Mutation by mutation: an antibody Fv on a bacterial glycosyltransferase

The surface this binder covers is a mixed patch of helices, strands and loops. It is rich in charged and polar side chains, with a few greasy and aromatic ones set among them. The patch belongs to a glycosyltransferase family 32 protein from Bacteroides fragilis; the chain shown may be only one domain of it. The binder is an antibody Fv, a heavy and a light variable domain. Every structure and every binding outcome here is computed; none is measured.

Target: MIPKIIHYCWLSKEKQSPFIQGCIRSWRKIMPDYQIICWDVNRFDLNLSPFAKEAYEKRKWAFAADYIRLFALYNYGGVFFDFYVRGFKRFYAFLNH

Starting binder: VH: EVQLVQSGPELKKPGASVKVSCKASGYTFTGFPMNWVRQAPGQGLEWMGWIKTGSGKRTYADDFKGRFVFSLDTSVSTAYLQISSLKAEDTAVYYCERDPLPPNWGQGTLVTVSS VL: DIQVTQSPSSLSASVGDRVTITCITSTDDEDKLNWYQQKPGKVPKLLISGAYTLVPGVPSRFSGSGSGTDFTLTISSLQPEDVATYYCLQDLGDLRTFGQGTKVEIK

Co-folded model of the target and the binder:
């Protein structure tokens, strides 16, 4: 049984845009019984992976998120929603239409 | 399952030091930050800060920058809180807490500072 | 300064009453608010995560609502075992702030 947890990454220190917050609100509306975990650099220790740390330092968020996705799913299960993949807008538009 | 077992109660005089331990079991210790929370008698909860158990990086809340030091011994899956130059107002229960969901709390350690 | 203001500081109600506890934050953080219960002599227990989501095993009479800076914990029908102090927690990742607590008692 898959745990009712939504994981996502937000690795920069910038504020989430209204668009990003709108995506998160839509998840709460569609999946109201799911707990949501944001993986940022405070929650995830980059020193666990030289690969993730190097990717983060080079501002390659998608590559850093690849490692964090595996870590989150291994330790907690659930589903991972990714803002850093190239198809994100297409996937999100599909869920809302 | 996940357990956090803290050291026993401490009775200290002002000016002394104390070191509270929090031994973790049932999970990969270095994968999860450890939080420390204070509760003075009859008072609310105060977040003191956290330590990343993989790197040892520490973050302290403003009121706890100074005499409070977080540390680790990863070989025995244990986090420590050390308080130096103890004052009467440091009398409180100190909790360790593992984040995230669901959080696991240690049983608390009462530190009493009196003349 | 990050502030989390919780009200009331205490309340007394009868078994079966609807109880409402309010938490106001100084920053807009729509998915970072948690609710804890602490019974006398016990460690804190998470009731609600992300403002709304009931933790597995928590009775369904507990619910959370709100958005922006205003959040509410509701107990739809107060039971004797709900005598506790309740805390909201705003979790900003690098800073966590508890409200001052609400002591709930039975009349």
């Amino acid at each position: 049984m898959i745990p009712k947890i939504i994981h996502y990454c937000w690795l920069s220190k910038e504020k989430q845009s209204p668009f990003i917050q709108g995506c998160i609100r839509s998840w709460r509306k569609i999946m109201p019984d799911y707990q949501i975990i944001c993986w940022d650099v405070n929650r995830f220790d980059l020193n666990l992976s030289p690969f993730a740390k190097e990717a983060y330092e080079k501002r390659k968020w998608a590559f850093a998120a690849d490692y964090i996705r595996l870590f989150a799913l291994y330790n907690y299960g659930g589903v991972f929603f990714d803002f850093y993949v190239r198809g994100f807008k297409r996937f999100y538009a599909f869920l809302n239409h | 399952e996940v357990q956090l077992v803290q050291s026993g109660p401490e009775l200290k005089k002002p000016g002394a030091s104390v070191k509270v331990s929090c031994k973790a079991s049932g999970y990969t210790f270095t994968g999860f930050p450890m939080n420390w929370v204070r509760q003075a008698p009859g008072q609310g909860l105060e977040w003191m800060g956290w330590i990343k158990t993989g790197s040892g990086k520490r973050t302290y809340a403003d009121d706890f920058k100074g005499r409070f030091v977080f540390s680790l011994d990863t070989s025995v899956s244990t986090a420590y809180l050390q308080i130096s130059s103890l004052k009467a107002e440091d009398t409180a229960v100190y909790y360790c807490e593992r984040d995230p969901l669901p959080p696991n709390w240690g049983q608390g350690t009462l530190v009493t500072v009196s003349s | 300064d990050i502030q989390v203001t919780q009200s009331p500081s205490s309340l007394s109600a009868s078994v079966g009453d609807r109880v409402t506890i309010t938490c106001i934050t100084s920053t807009d953080d729509e998915d970072k608010l948690n609710w804890y219960q602490q019974k006398p002599g016990k460690v804190p227990k998470l009731l609600i995560s992300g403002a709304y989501t009931l933790v597995p095993g928590v009775p369904s009479r507990f619910s959370g609502s709100g958005s922006g800076t205003d959040f509410t914990l509701t107990i739809s029908s107060l039971q004797p075992e709900d005598v506790a102090t309740y805390y909201c927690l705003q979790d900003l990742g690098d800073l966590r702030t508890f409200g001052q607590g609400t002591k709930v008692e039975i009349k």

Residues are numbered sequentially along each chain, not by an antibody scheme. On the target, the loops bring Lys15, Asn42, Arg43 and Asp45 to the interface, the strands bring Gln35, Ile37 and Trp39, and the helices bring Gln21, Arg28, Leu48, Phe71, Asn75 and Tyr76. In the starting model, the heavy chain does most of the work. Its Phe32 lies against target Asn75 and Tyr76, Lys52 sits over Asn42 and Asp45, Asp99 forms a salt bridge with Arg43, and Pro100 nestles among Ile37, Arg43 and Tyr76. The light chain reaches Arg28 and the stretch from Asp33 to Gln35 through its second CDR loop.

Each variant below is compared with the running best, which at first is the starting binder.

1. Light Glu30, in CDR-L1, comes only loosely near target Gln21. Does light E30L leave predicted binding intact? Yes, essentially untouched. Leu30 now rests against Gln21, a closer contact than the glutamate had. Gln21 is polar, so a greasy partner probably offers it little. The mutation is not carried forward, and the starting binder remains the running best.

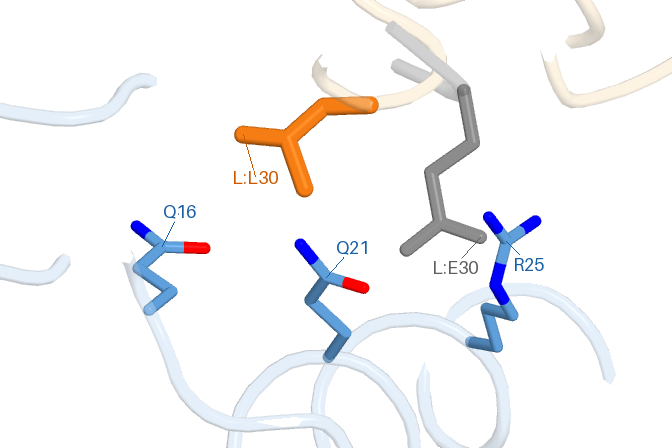
Close-up of light E30L, with the old side chain in gray, the new one in orange and target residues Gln16, Gln21 and Arg25 in blue. Each close-up shows one of several predicted models, with close polar atoms joined by dashes; some don't hold up in repeat predictions, and the text doesn't count them.

2. Heavy Pro100 sits in CDR-H3, in contact with target Ile37, Arg43 and Tyr76. Is predicted binding to the target diminished in the heavy P100D variant? Yes, diminished. The model does not settle on a reliable placement for Asp100, so there are no new contacts to read. An acid could in principle suit Arg43, but it is a poor match for greasy Ile37, which may be part of the trouble. Proline stays.

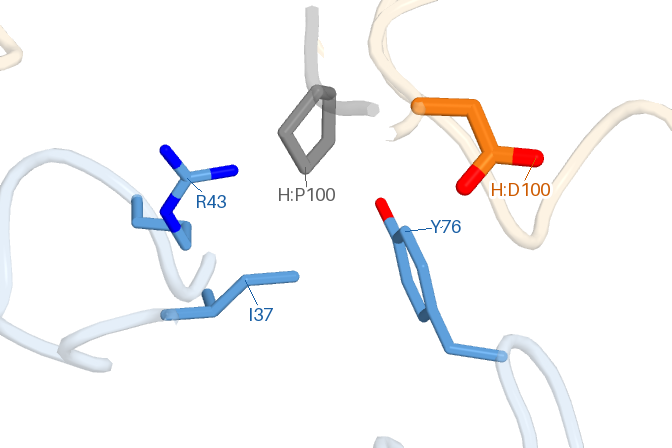
Close-up of heavy P100D, with target residues Ile37, Arg43 and Tyr76.

3. Light Leu92, in CDR-L3, has no lasting contact with the target. Does light L92Y render the binder less effective, by prediction, at binding the target? No, more effective. Tyr92 itself only approaches target Lys15. The larger change is next door: light Asp28 now forms a salt bridge with Lys15, and its backbone hydrogen-bonds to the same residue. Heavy Leu101 gives up its contact with target Gln35, and light Thr53 its hydrogen bond to the backbone of Tyr34. The gain may therefore come less from the tyrosine's own touch than from the acid now engaging Lys15. L92Y joins the running best.

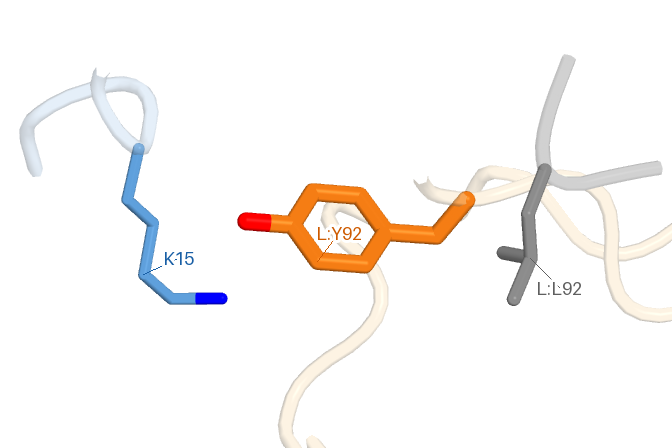
Close-up of light L92Y, with target residue Lys15.

4. Light Asp28, in CDR-L1, now holds target Lys15 through a salt bridge, a backbone hydrogen bond and close packing. Does light D28W leave predicted binding intact? No, it impairs binding. Trp28 has no dependable position in the model. The simplest inference is that tryptophan, whatever its size, cannot replace the negative charge that pairs with Lys15. Aspartate is kept.

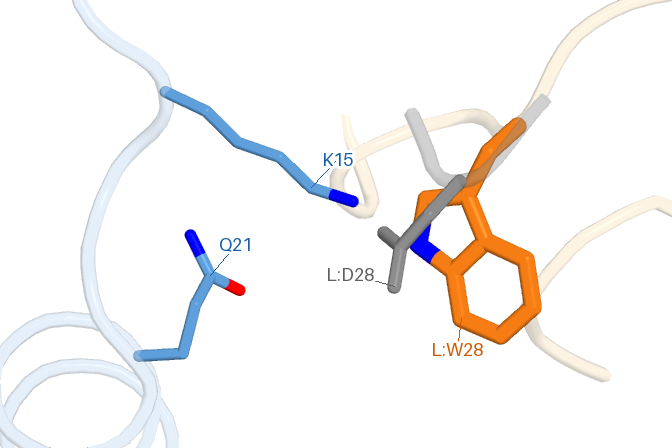
Close-up of light D28W, with target residues Lys15 and Gln21.

5. Heavy Phe32, in CDR-H1, lies against target Phe71, Asn75 and Tyr76. Is predicted binding diminished in the heavy F32D variant? No, it is undiminished. Asp32 swaps that broad contact for a hydrogen bond to Tyr76. Elsewhere, heavy Pro33 lets go of Arg43, and heavy Pro100 lets go of both Ile37 and Arg43. With so much packing lost, a weaker result would be unsurprising, and the contacts do not explain why none appears. The running best keeps its phenylalanine.

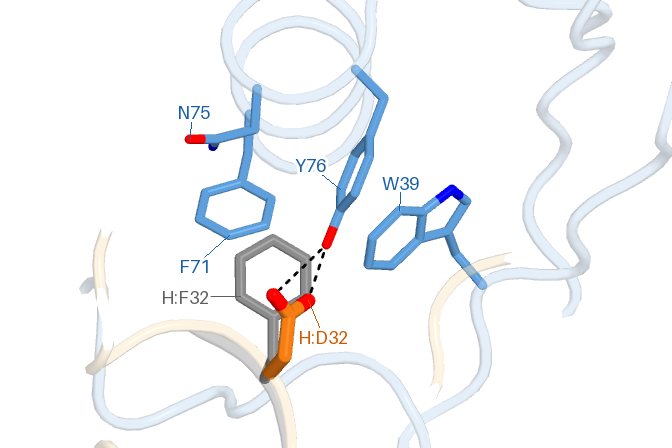
Close-up of heavy F32D, with target residues Trp39, Phe71, Asn75 and Tyr76.

6. Heavy Gly54, in CDR-H2, has no side chain to offer, but its backbone hydrogen-bonds to target Asp45. Does heavy G54K render the binder less effective at binding the target, as modelled? No, more effective. Lys54 keeps the backbone hydrogen bond, and its side chain now covers Asp45, Asn47 and Leu48. A long, positively charged side chain probably suits this spot because Asp45 is negative. G54K is carried forward.

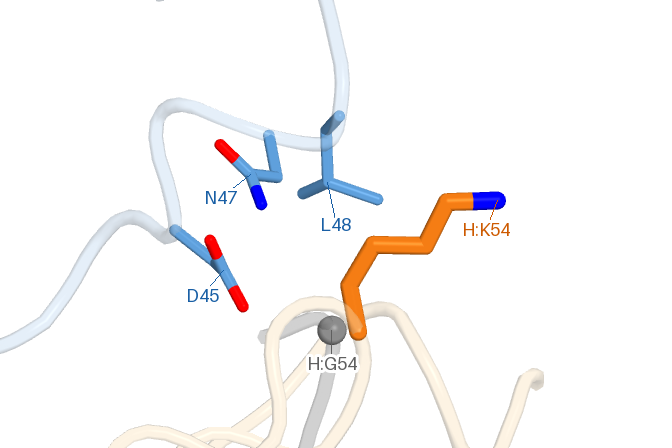
Close-up of heavy G54K, with target residues Asp45, Asn47 and Leu48.

7. Two mutations arrive together in the heavy chain. Pro33, in CDR-H1, touches target Arg43; Lys52, in CDR-H2, hydrogen-bonds to the backbone of Val41 and lies over Asn42 and Asp45. Does the variant with heavy P33H and heavy K52N leave predicted binding intact? No, it impairs binding severely. His33 does make a hydrogen bond to the backbone of Arg43, but Asn52 only comes near Asp45. Around them, heavy Gly31 gains a backbone hydrogen bond to Tyr76 and light Asp94 a contact with Asn42, while heavy Phe32 loses Phe71 and Asn75, and heavy Lys54 loses its backbone hydrogen bond to Asp45. Removing a positive charge beside Asp45 may contribute, but the pair cannot be split into separate effects. Neither mutation is kept.

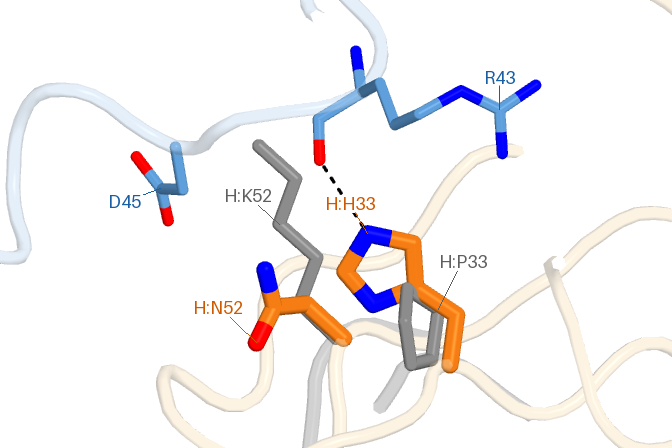
Close-up of heavy K52N and heavy P33H, with the old binder laid onto the new pose and target residues Arg43 and Asp45.

8. Another pair spans both chains. Heavy Lys52 has the contacts just described, and light Asp94, in CDR-L3, forms a salt bridge with target Lys13 and a hydrogen bond to Asn42. Is predicted binding diminished in the variant with heavy K52R and light D94E? No; it is enhanced. Arg52 lies against Asp45, and Glu94 against Asn42. Heavy Trp50 also gains a contact with Arg43, while light Gly93 loses its backbone hydrogen bond to Asn42. Both swaps preserve charge, yet the listed contacts do not grow richer, so they do not account for the gain. It belongs to the pair for now, and both mutations enter the running best.

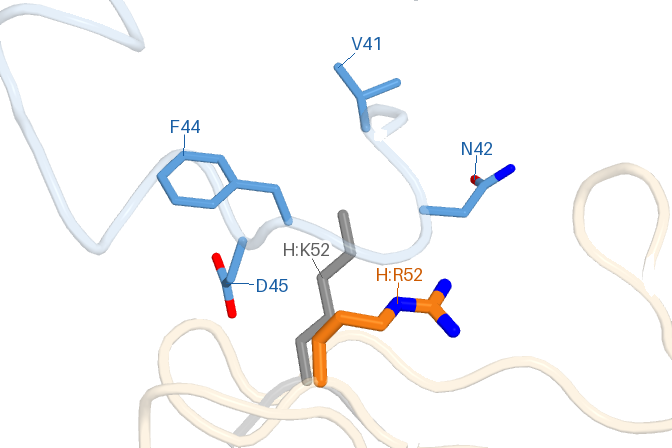
Close-up of heavy K52R, with target residues Val41, Asn42, Phe44 and Asp45.

9. Light Gly50, in CDR-L2, sits just within reach of target Arg28. Does light G50D render the binder less effective, in the prediction, at binding the target? No; equally effective. Asp50 forms a salt bridge with Arg28, which sounds like an improvement. Perhaps the price of stripping water from both charges cancels the benefit. Glycine remains in the running best.

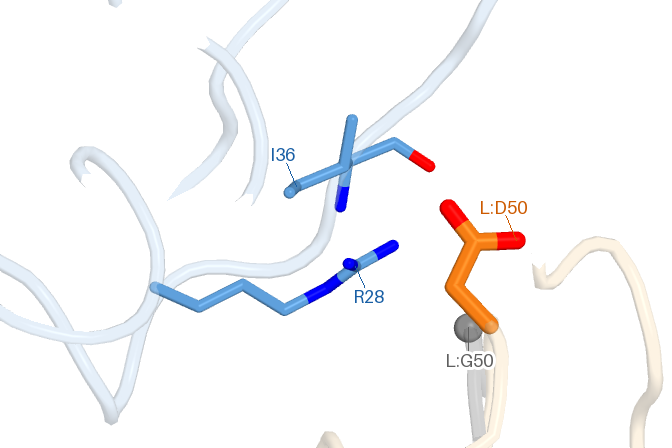
Close-up of light G50D, with target residues Arg28 and Ile36.

10. Heavy Asp99, in CDR-H3, forms a salt bridge with target Arg43. Does heavy D99W leave predicted binding intact? Yes, essentially untouched. Trp99 gives up the salt bridge and instead lies against Ile37, Trp39 and Arg43. The backbones of light Asp91 and Gly93 pick up hydrogen bonds to Arg43, while heavy Pro100 loses its contacts with Trp39 and Arg43. Aromatic packing seems to be a fair exchange for charge here, but no better. Aspartate stays.

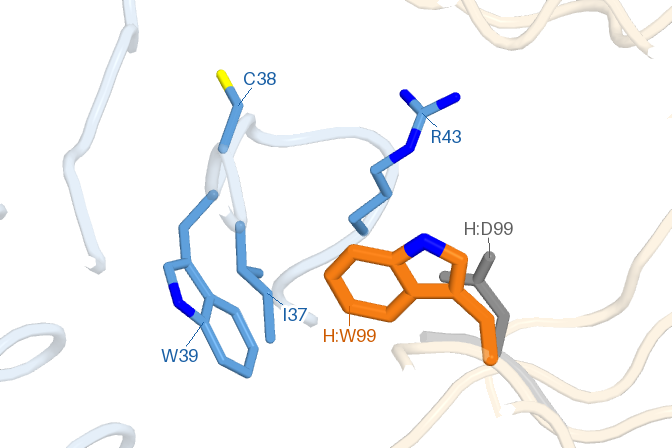
Close-up of heavy D99W, with target residues Ile37, Cys38, Trp39 and Arg43.

11. Here one mutation falls in each chain. Heavy Thr53, in CDR-H2, just reaches target Asp45; light Glu30 by now hydrogen-bonds to both the backbone and side chain of Gln16 and lies against Gln16 and Gln21. Is predicted binding diminished in the variant with heavy T53D and light E30K? Yes, greatly diminished. Neither Asp53 nor Lys30 finds a trustworthy position in the model. An acid placed near Asp45 should be repelled, which may be one cause, but the damage cannot be divided between the two. Both are dropped.

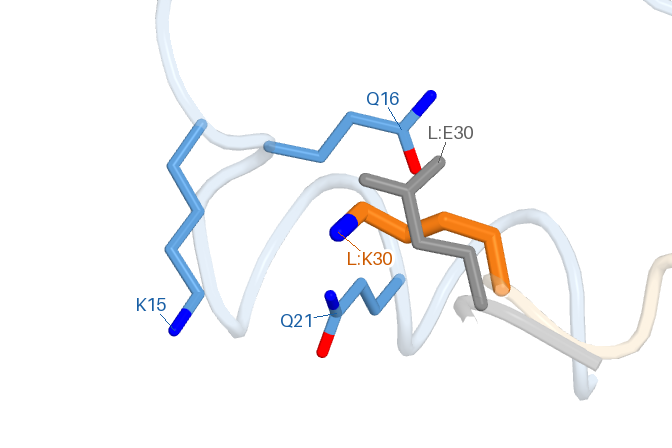
Close-up of light E30K, with target residues Lys15, Gln16 and Gln21.

12. Heavy Gly31, in CDR-H1, skims target Leu48 and Phe71. Does heavy G31Y render the binder less effective at binding the target, by prediction? No, more effective. Tyr31 now lies firmly against Leu48, Phe71 and Asn75. A large aromatic side chain probably suits this place because two of its neighbors are themselves greasy. G31Y joins the running best.

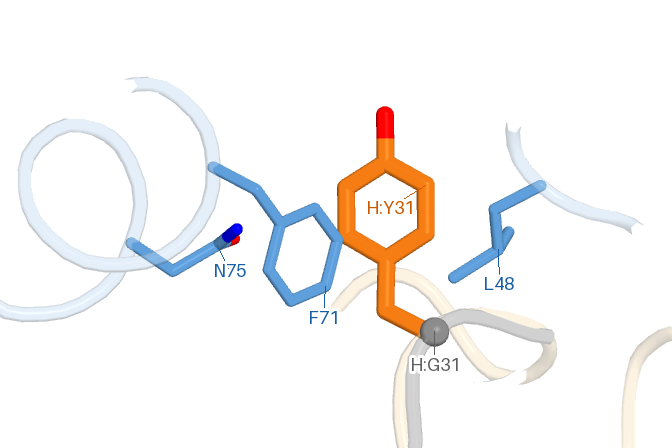
Close-up of heavy G31Y, with target residues Leu48, Phe71 and Asn75.

13. Heavy Asp99 returns, still in its salt bridge with target Arg43. Does heavy D99S leave predicted binding intact? Yes, essentially untouched. Ser99 makes no lasting contact. Heavy Pro33 and Pro100 both release Arg43, and heavy Arg98 loses its hydrogen bond to Tyr76. In return, the backbones of light Asp91 and Gly93 hydrogen-bond to Arg43, which may make up for the missing salt bridge. The running best keeps Asp99.

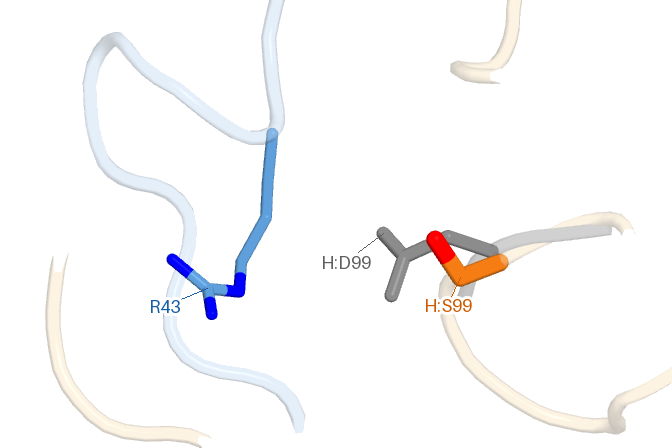
Close-up of heavy D99S, with target residue Arg43.

14. Heavy Arg52 lies against target Asp45. Is predicted binding diminished in the heavy R52K variant? Yes, diminished. Lys52 regains its hydrogen bond to the backbone of Val41 and its contacts with Asn42 and Asp45, and light Gly93 regains a backbone hydrogen bond to Asn42. Against that, heavy Pro33 loses Arg43 and light Tyr92 loses a hydrogen bond to Lys15. Lysine touches more than arginine does, so its own contacts do not explain the drop. Still, this single change suggests that arginine contributed to the earlier paired gain. Arginine stays.

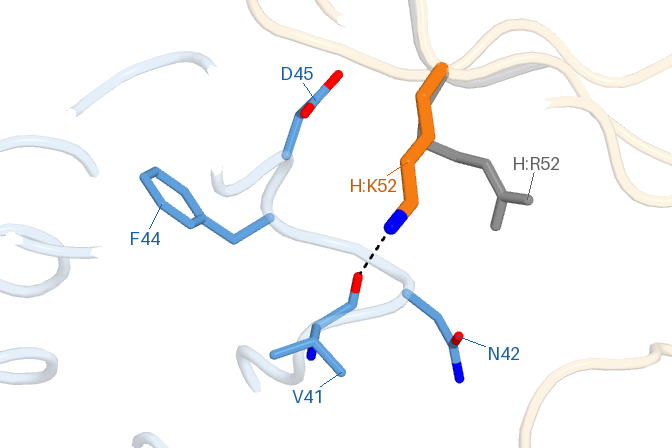
Close-up of heavy R52K, with target residues Val41, Asn42, Phe44 and Asp45.

15. Heavy Arg98, in CDR-H3, hydrogen-bonds to target Tyr76. Does heavy R98K render the binder less effective, as computed, at binding the target? No; equally effective. Lys98 makes the same hydrogen bond. Both side chains are long and positively charged, which probably makes them interchangeable here. Arginine is retained.

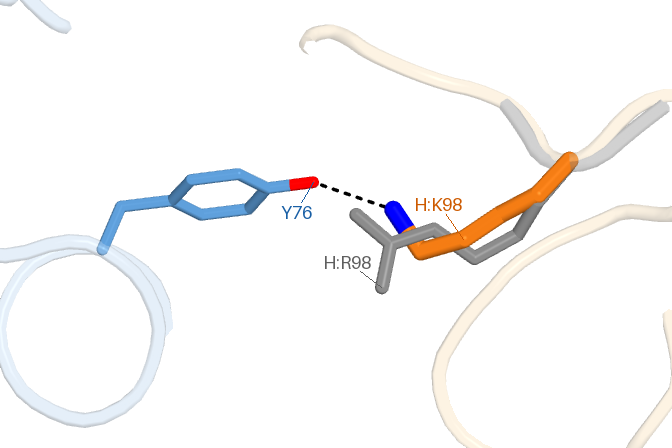
Close-up of heavy R98K, with target residue Tyr76.

The overall best is therefore the running best set by the G31Y variant. It carries heavy G31Y, K52R and G54K with light L92Y and D94E, and it is predicted to bind far better than the starting binder.

Final binder: VH: EVQLVQSGPELKKPGASVKVSCKASGYTFTYFPMNWVRQAPGQGLEWMGWIRTKSGKRTYADDFKGRFVFSLDTSVSTAYLQISSLKAEDTAVYYCERDPLPPNWGQGTLVTVSS VL: DIQVTQSPSSLSASVGDRVTITCITSTDDEDKLNWYQQKPGKVPKLLISGAYTLVPGVPSRFSGSGSGTDFTLTISSLQPEDVATYYCLQDYGELRTFGQGTKVEIK

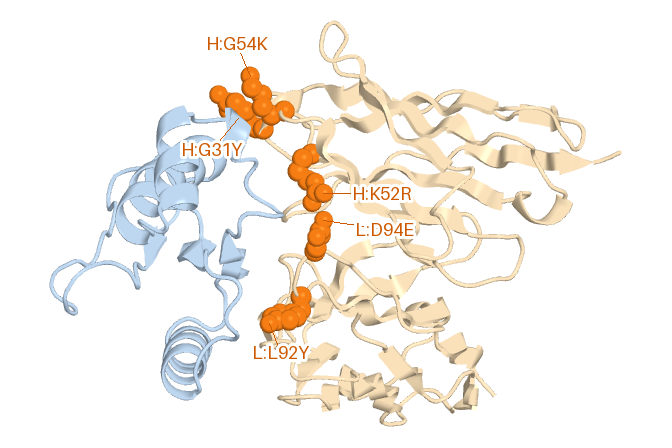
The whole final complex, with the target in pale blue, the binder in pale orange and the side chains that differ from the start as orange spheres.

What does this target want from a binder? Around Asp45, the predictions favor positive charge from the heavy chain: arginine rather than lysine at 52, and lysine rather than glycine at 54. Asparagine at 52 and aspartate at 53 each appear only in badly failing pairs, so they are best avoided, though neither is proven to be the culprit. Over Leu48 and Phe71, the predictions favor a large aromatic at heavy 31. Beside it, phenylalanine at 32 packs well, but aspartate is predicted to do equally well.

Near Lys15, they favor an acid at light 28, not tryptophan, with tyrosine at light 92. At heavy 100, proline is preferred to aspartate. Arg43 is more forgiving: aspartate, tryptophan and serine at heavy 99 come out level. So do arginine and lysine at heavy 98, by Tyr76, and glycine and aspartate at light 50, by Arg28. At light 30, glutamate and leucine are equivalent in the starting binder, while lysine appears only in a failing pair. Glutamate at light 94 comes with a paired gain, so its own share is unknown.

The broader lesson is to match charge at Asp45 and Lys15, fill the greasy patch by Leu48 and Phe71, and not assume that every added contact improves predicted binding.